The target was a fibronectin type III domain-containing protein from a Deltaproteobacteria bacterium.

Target sequence: MRSVIFVAILGLVAACGSEHGDAAAPPVAPTNLAVSNVGGGGHLTWKDNSDNEDHFMVLRKPMGGAYDDVATVDFNGTQYHDSSVVTGTTYVYQIMAMNSAGETTSNEVTFTP

Starting antibody Fv, numbered sequentially along each chain: VH: EVQLVQSGAEVKKPGASVKVSCKASGYTFTGYIMYWVRQAPGQGLEWIGEILPLRDFKNFNEKFKSRATLTVDTSTSTAYLELSSLRSEDTAVYYCARRSRKDYWGQGTLVTVSS VL: DIQMTQSPSSLSASVGDRVTITCKASQNVQSQLAWFQQKPGKAPKGLIYSATSLQSGVPSRFSGSGSGTDFTLTISSLQPEDFATYYCQQHDNPPWTFGQGTKVEIK

Predicted complex (target, then binder):
Amino acid sequence: MRSVIFVAILGLVAACGSEHGDAAAPPVAPTNLAVSNVGGGGHLTWKDNSDNEDHFMVLRKPMGGAYDDVATVDFNGTQYHDSSVVTGTTYVYQIMAMNSAGETTSNEVTFTP
Amino acid sequence: EVQLVQSGAEVKKPGASVKVSCKASGYTFTGYIMYWVRQAPGQGLEWIGEILPLRDFKNFNEKFKSRATLTVDTSTSTAYLELSSLRSEDTAVYYCARRSRKDYWGQGTLVTVSS
Amino acid sequence: DIQMTQSPSSLSASVGDRVTITCKASQNVQSQLAWFQQKPGKAPKGLIYSATSLQSGVPSRFSGSGSGTDFTLTISSLQPEDFATYYCQQHDNPPWTFGQGTKVEIK
Repeated sequence: MRSVIFVAILGLVAACGSEHGDAAAPPVAPTNLAVSNVGGGGHLTWKDNSDNEDHFMVLRKPMGGAYDDVATVDFNGTQYHDSSVVTGTTYVYQIMAMNSAGETTSNEVTFTP
Repeated sequence: EVQLVQSGAEVKKPGASVKVSCKASGYTFTGYIMYWVRQAPGQGLEWIGEILPLRDFKNFNEKFKSRATLTVDTSTSTAYLELSSLRSEDTAVYYCARRSRKDYWGQGTLVTVSS
Repeated sequence: DIQMTQSPSSLSASVGDRVTITCKASQNVQSQLAWFQQKPGKAPKGLIYSATSLQSGVPSRFSGSGSGTDFTLTISSLQPEDFATYYCQQHDNPPWTFGQGTKVEIK
């Protein structure tokens, strides 16, 4: 018991680093990703199902291509406006919730501006 | 405990570059966004840009994009801001910050640009 | 870019006063509004995030309200350590933009 207390104190110092910054589990994935045309750009909205994400990544690809990281959205965020899209090009979007323990992704949506 | 410790004050001439370091401890360095903000004397706060090491993702305020470089050294848990082609209006205190639900700021680095 | 406008630019108050500072965004930022306190020569300190959520360790006399474009920071009973400059920042979409600041001074 007494040795365990000392180990717990030392473990608290190491766990302090983990407890102060690091999450225990990945966020629950965002859902209900939707896109609409606003001013010629793609306006994204989604449901945030987690209380432990540090941020979201906006993922975008041209149809048939590979996903790129377009932007971050801060914790508790539920929207992003993408003004960098090209008229006539079809894109696929996904939102990734992230923390130090990992990442999860939403449904995909397709958008042609 | 999360700590961000920045490099010391710098004095530079116009046209030079400066590289400010921000050494992080107390958390998993690569999994968090590091933000850079500056404050000119007597002025407000201005976001410069951000880096997420885990994804090698960077984003910048357009005002700084052509002159600012953000890098990390993951072996030392250190983030760097380099600002090139310095002008007198770049005189400011430069801050790094790990921003999440709890914010942590470096102590600031004064960069003075003068002839 | 989302412009953030604070009111007033400065105010004078006495210990014990109720202080309110407002912040207006040029477009809807939902609830993604943070408040920071800064004392001379020091880094900013986060007070509130997501419009109403108190940072850990921040006294309960600080509160935030609002959504959309109009936000308020309230200090219910001003203390000597609260004389500082206060900044709002939207964290809805990059670039992350700050208000110009509100200086709270001793009357």

All structures and binding outcomes came from computational prediction, not measurement.

## Trial 1

Heavy-chain R99E with light-chain Q30N was judged neutral for predicted binding. In CDR-H3, R99 had only grazed target D74, and glutamate made no stable contact. In CDR-L1, the shorter asparagine lost a hydrogen bond to target T78 but still lay against Q79, while heavy-chain S100 gained a hydrogen bond to target D54. The starting design remained the template.

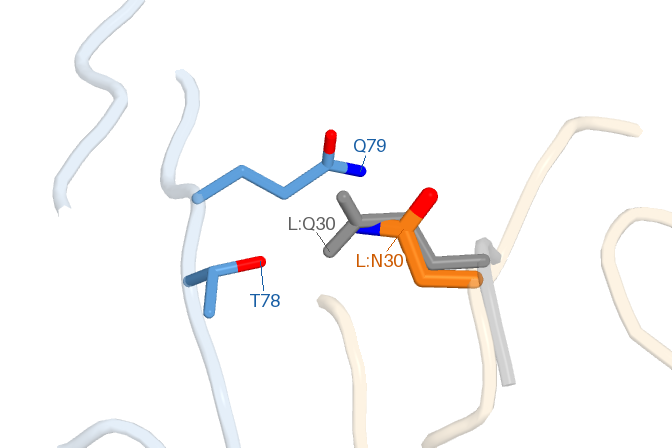
Light-chain Q30N near target T78 and Q79, with the old side chain gray, the new one orange and target residues blue. Dashes in these pictures mark polar contacts in a single prediction; the description keeps to bonds found in a majority of the models.

## Trial 2

The predicted consequence of heavy-chain R101H was preserved binding. This CDR-H3 arginine had formed a salt bridge with target E53 and hydrogen bonds to N76 and the D51 and E53 backbones. Histidine gave these up, retaining contact with F75 and adding N52, so the polar network appeared dispensable here. The template was unchanged.

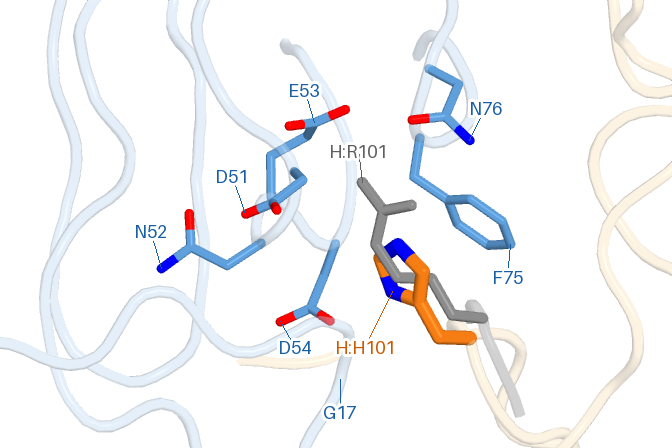
Heavy-chain R101H with target D51, N52, E53, F75 and N76.

## Trial 3

When light-chain Q30K was introduced, the modelled complex was weaker. Lysine stayed against target Q79 but lost the hydrogen bond to T78, a loss tolerated in trial 1. The penalty more likely reflected an accompanying shift in pose, in which heavy-chain Y32 lost its bond to the target D22 backbone and light-chain N93 left target Y80. Q30 was retained.

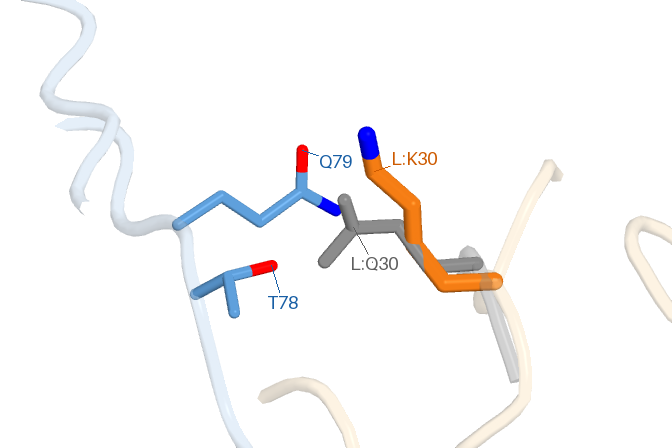
Light-chain Q30K beside target T78 and Q79.

## Trial 4

Heavy-chain E50D with light-chain D92E proved favorable for predicted binding and became the template. The longer E92, in CDR-L3, kept a hydrogen bond to target Q79, whereas the shorter D50, in CDR-H2, no longer reached T72. Heavy-chain S100 gained a bond to target D54, and light-chain H91 lost one to D74. These contacts did not explain the gain.

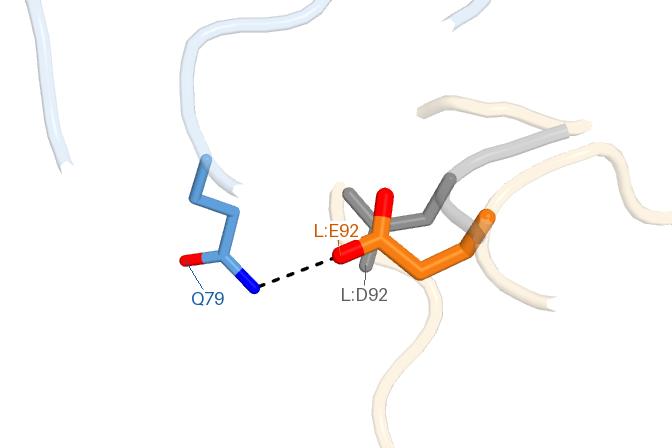
Light-chain D92E beside target Q79.

## Trial 5

Heavy-chain G31A resulted in strengthened predicted binding and was carried forward. The CDR-H1 glycine had only brushed target H55, whereas alanine rested against target S100. The added methyl group probably filled a small gap and may also have steadied the loop.

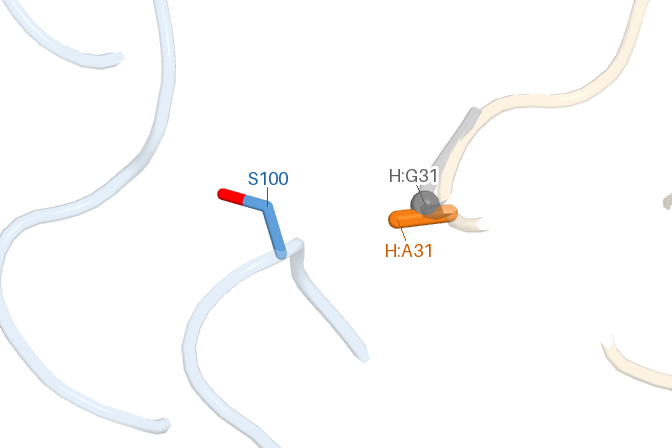
Heavy-chain G31A beside target S100.

## Trial 6

With heavy-chain I33S/Y104H and light-chain S56H/E92S, the modelled complex was much weaker. Serine at 33 gave up isoleucine's packing against target H55 and T72, and serine at 92 lost the hydrogen bond to Q79. Heavy-chain H104 lost tyrosine's bond to the target E19 backbone, and light-chain H56 made no lasting contact. The losses may have been cumulative, and the set was discarded.

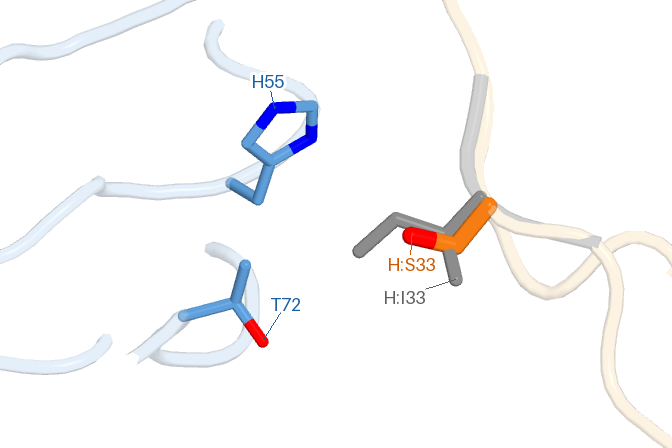
Heavy-chain I33S with target H55 and T72.

## Trial 7

Heavy-chain L52F/F57I was judged strongly detrimental to predicted binding and was dropped. In CDR-H2, L52 had contacted target H55 and M98, while F57 covered M57, D69, V70, A71 and T72. The variant could not be placed reliably on the target. Both replacements were hydrophobic, suggesting that this largely strand-built surface depended on side-chain shape as well.

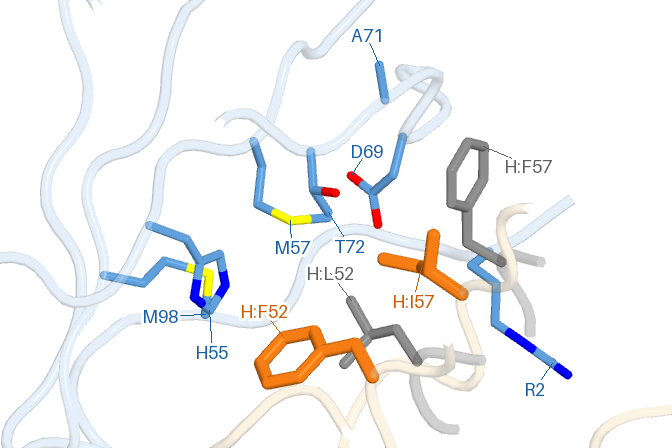
Heavy-chain L52F/F57I with target H55, M57, D69, A71, T72 and M98.

## Trial 8

The predicted consequence of heavy-chain Y32S/I33Y with light-chain Q30S/S56N was greatly weakened binding. Y32 had hydrogen-bonded to target D22 and the G21 backbone and lain against D54 and S100; serine only grazed D54. Heavy-chain Y33 preserved the contacts with target H55 and T72, while light-chain S30 and N56 contributed little. Removing Y32 was a plausible, though not isolated, cause. None was retained.

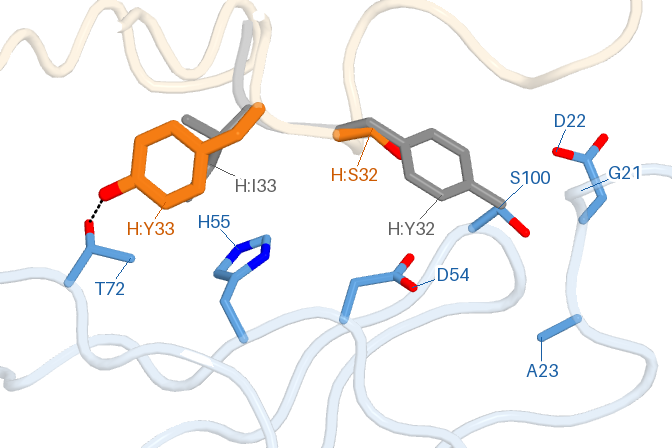
Heavy-chain Y32S/I33Y with target G21, D22, D54, H55, T72 and S100.

## Trial 9

When heavy-chain R55N/F57W/N59D/Y104S was introduced, the modelled complex was far weaker. R55 had formed a salt bridge with target D69 and contacted M57 and M98, while N59 and Y104 had hydrogen-bonded to target T72 and the E19 backbone, respectively. The antibody adopted another pose, with N55 at target N49, W57 at T31, N32 and N107, and D59 and S104 unengaged. Disruption of CDR-H2 probably contributed, and the template stood.

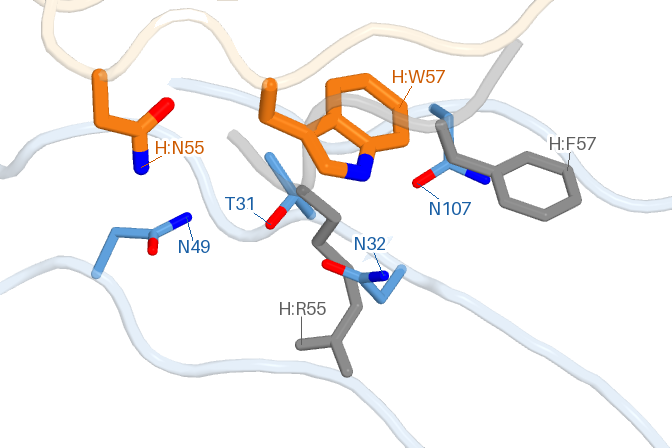
Heavy-chain R55N/F57W with target T31, N32, N49 and N107, the old binder overlaid on the new pose.

## Trial 10

Light-chain W96R was rated neutral for predicted binding. The CDR-L3 tryptophan had made no persistent target contact, whereas arginine formed a salt bridge with target D74. Heavy-chain Y104 meanwhile lost its bond to the target E19 backbone. That loss, or the cost of removing water from the paired charges, may have offset the bridge. The template kept W96.

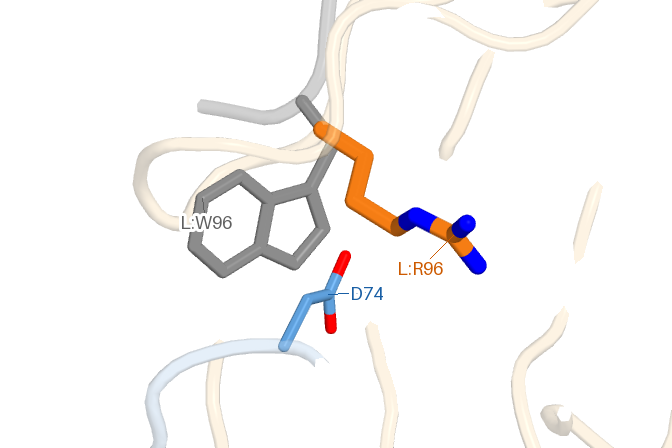
Light-chain W96R beside target D74.

## Trial 11

Heavy-chain R101W with light-chain Y49F led to sharply weakened predicted binding, with no reliable pose. R101 had engaged target E53, F75 and N76, and framework residue Y49 had also lain against F75. Since histidine had been tolerated at 101, tryptophan's bulk was a likelier problem than the lost charge, although the missing tyrosine hydroxyl could also have mattered. Both substitutions were rejected.

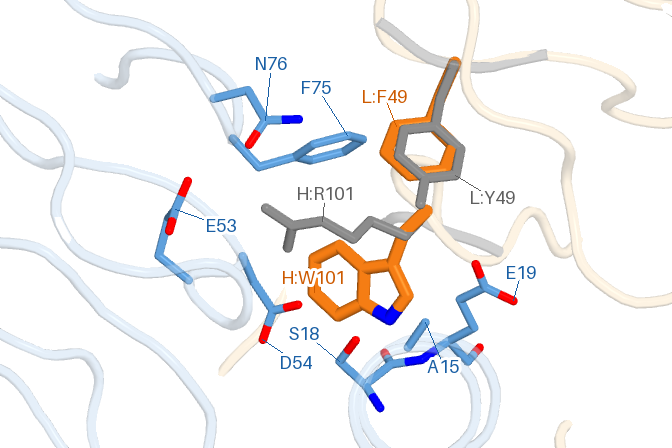
Heavy-chain R101W and light-chain Y49F, overlaid on the earlier pose, with target E53, D54, F75 and N76.

## Trial 12

On introduction of heavy-chain I33Y/R99L and light-chain Q32F/S56A, the modelled complex was much weaker. Leucine removed the salt bridge that R99 made with target D74 in this template, and phenylalanine could not reproduce Q32's hydrogen bond to the F75 backbone. In a different pose, Y33 met target D54, N99 and S100, F32 met A25 and P26, and A56 was unengaged. No single cause could be assigned, and the template stood.

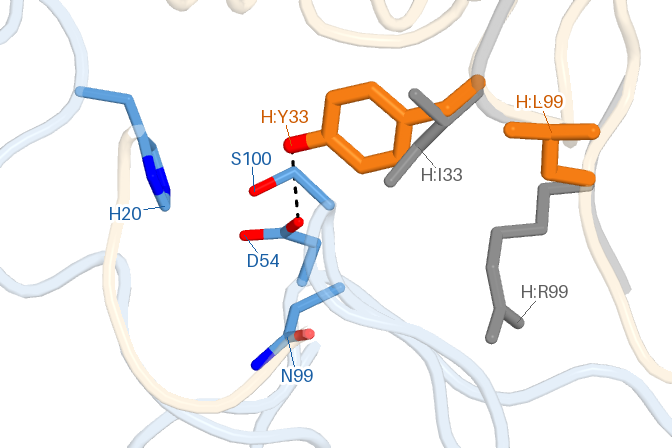
Heavy-chain I33Y/R99L with target D54, N99 and S100, the old binder overlaid on the new pose.

## Trial 13

Heavy-chain D50E with light-chain H91L/P94S/W96R was judged beneficial for predicted binding and became the template. Restoring glutamate recovered the hydrogen bond to target T72, and R96 now bonded to both the side chain and backbone of T72. L91 lay against target D74, as histidine had, and position 94 remained out of contact. Because W96R alone had been neutral, the gain probably required at least one of the other substitutions.

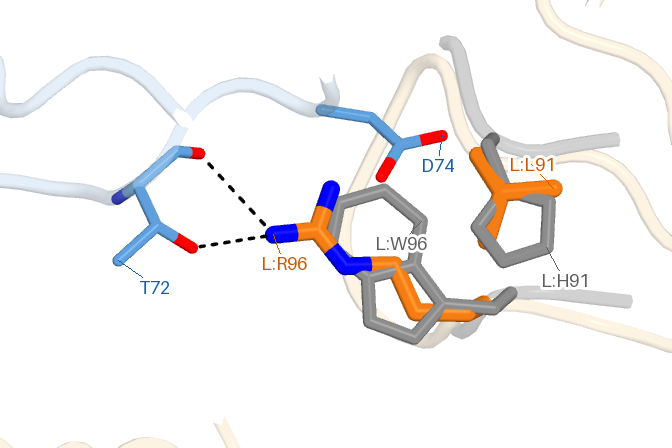
Light-chain H91L/W96R with target T72 and D74.

## Trial 14

The predicted consequence of heavy-chain Y32D/R98N was severely weakened binding. Aspartate gave up tyrosine's contacts with target G21, D22 and S100 and placed a negative charge close to D54. R98 had only skimmed target H20, and asparagine made no stable contact. Lost packing and charge repulsion at 32 offered the likeliest explanation. The pair was discarded.

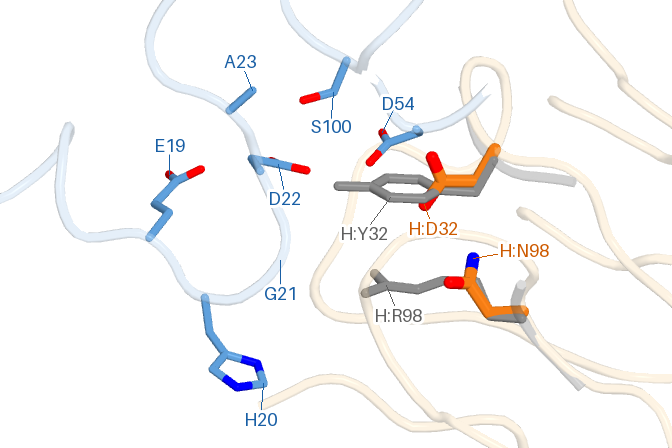
Heavy-chain Y32D/R98N with target H20, G21, D22, D54 and S100.

## Trial 15

When heavy-chain R55Q was introduced, the modelled complex was far weaker and had no dependable pose. Arginine had lain across target M57, M96 and M98 while forming a salt bridge with D69. The shorter, neutral glutamine presumably could not supply this combination of reach and charge. R55 was retained.

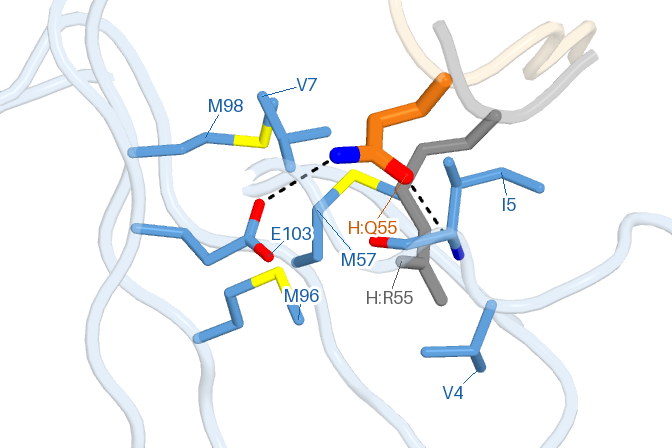
Heavy-chain R55Q with target M57, M96 and M98.

## Trial 16

Light-chain S56R/L91Y proved unfavorable for predicted binding. In CDR-L2, serine had rested against target E19, which arginine only grazed. Tyrosine at 91 contacted target F75 as well as D74, but light-chain R96 exchanged its T72 hydrogen bonds for a salt bridge with target D74. The larger ring may have redirected R96. The template was unchanged.

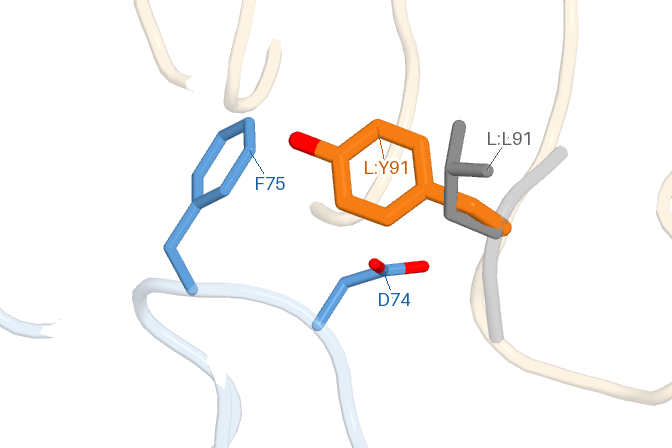
Light-chain L91Y with target D74 and F75.

## Trial 17

Heavy-chain R98G with light-chain Q32N resulted in weakened predicted binding and was not adopted. The shorter asparagine lost glutamine's hydrogen bond to the target F75 backbone and only brushed F75, N76 and G77. R98 had made little target contact, but glycine may have loosened CDR-H3, so either substitution could have been responsible.

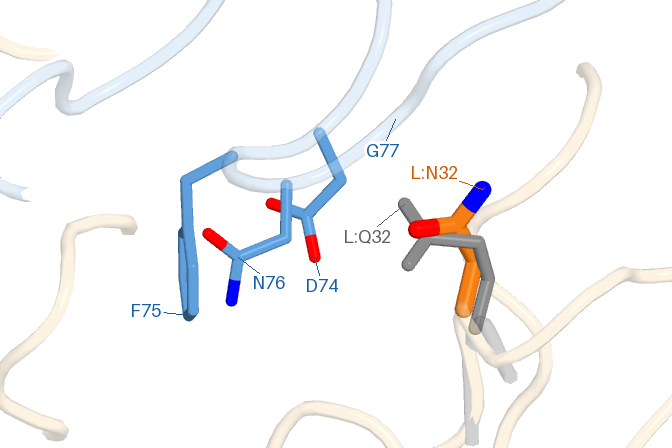
Light-chain Q32N with target F75, N76 and G77.

## Final design and target preferences

The best design was the template from trial 13, which differed from the start by heavy-chain G31A and light-chain H91L/D92E/P94S/W96R. Its interface was modelled with confidence, and its predicted binding was far stronger than that of the start.

Final sequence: VH: EVQLVQSGAEVKKPGASVKVSCKASGYTFTAYIMYWVRQAPGQGLEWIGEILPLRDFKNFNEKFKSRATLTVDTSTSTAYLELSSLRSEDTAVYYCARRSRKDYWGQGTLVTVSS VL: DIQMTQSPSSLSASVGDRVTITCKASQNVQSQLAWFQQKPGKAPKGLIYSATSLQSGVPSRFSGSGSGTDFTLTISSLQPEDFATYYCQQLENSPRTFGQGTKVEIK

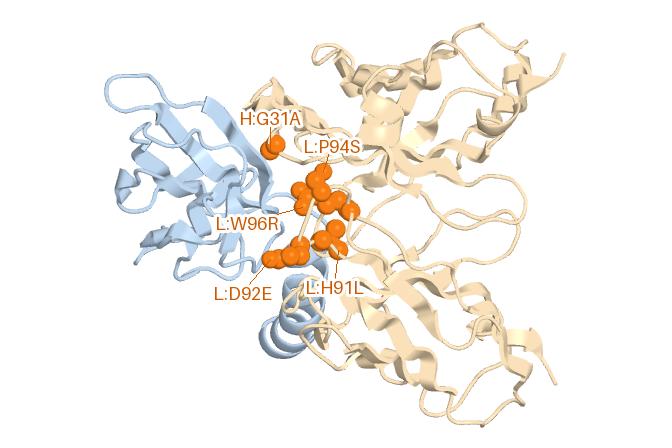
The final complex, with the target pale blue, the binder pale orange and side chains differing from the start as orange spheres.

The predictions favored a long, positive side chain at heavy-chain 55, spanning the target's methionines and pairing with D69, and a small methyl group at heavy-chain 31 against target S100. Both preferences were supported by single substitutions. Combined substitutions suggested keeping the hydrophobic shapes of heavy-chain I33, L52 and F57 over the target strands, and the hydrogen-bonding ring of heavy-chain Y32 beside target G21, D22 and D54.

Around target T72 to Q79, the favored design used polar side chains long enough to reach their partners: heavy-chain E50 and light-chain R96 for T72, light-chain Q32 for the F75 backbone, and light-chain E92 for Q79. Heavy-chain 101 accepted either arginine or histidine.

The predictions argued against glutamine at heavy-chain 55 and lysine at light-chain 30 and, less directly, against negative charge at heavy-chain 32, shortening light-chain Q32, and larger rings at heavy-chain 101 or light-chain 91. An added salt bridge to target D74 was not by itself enough to improve predicted binding.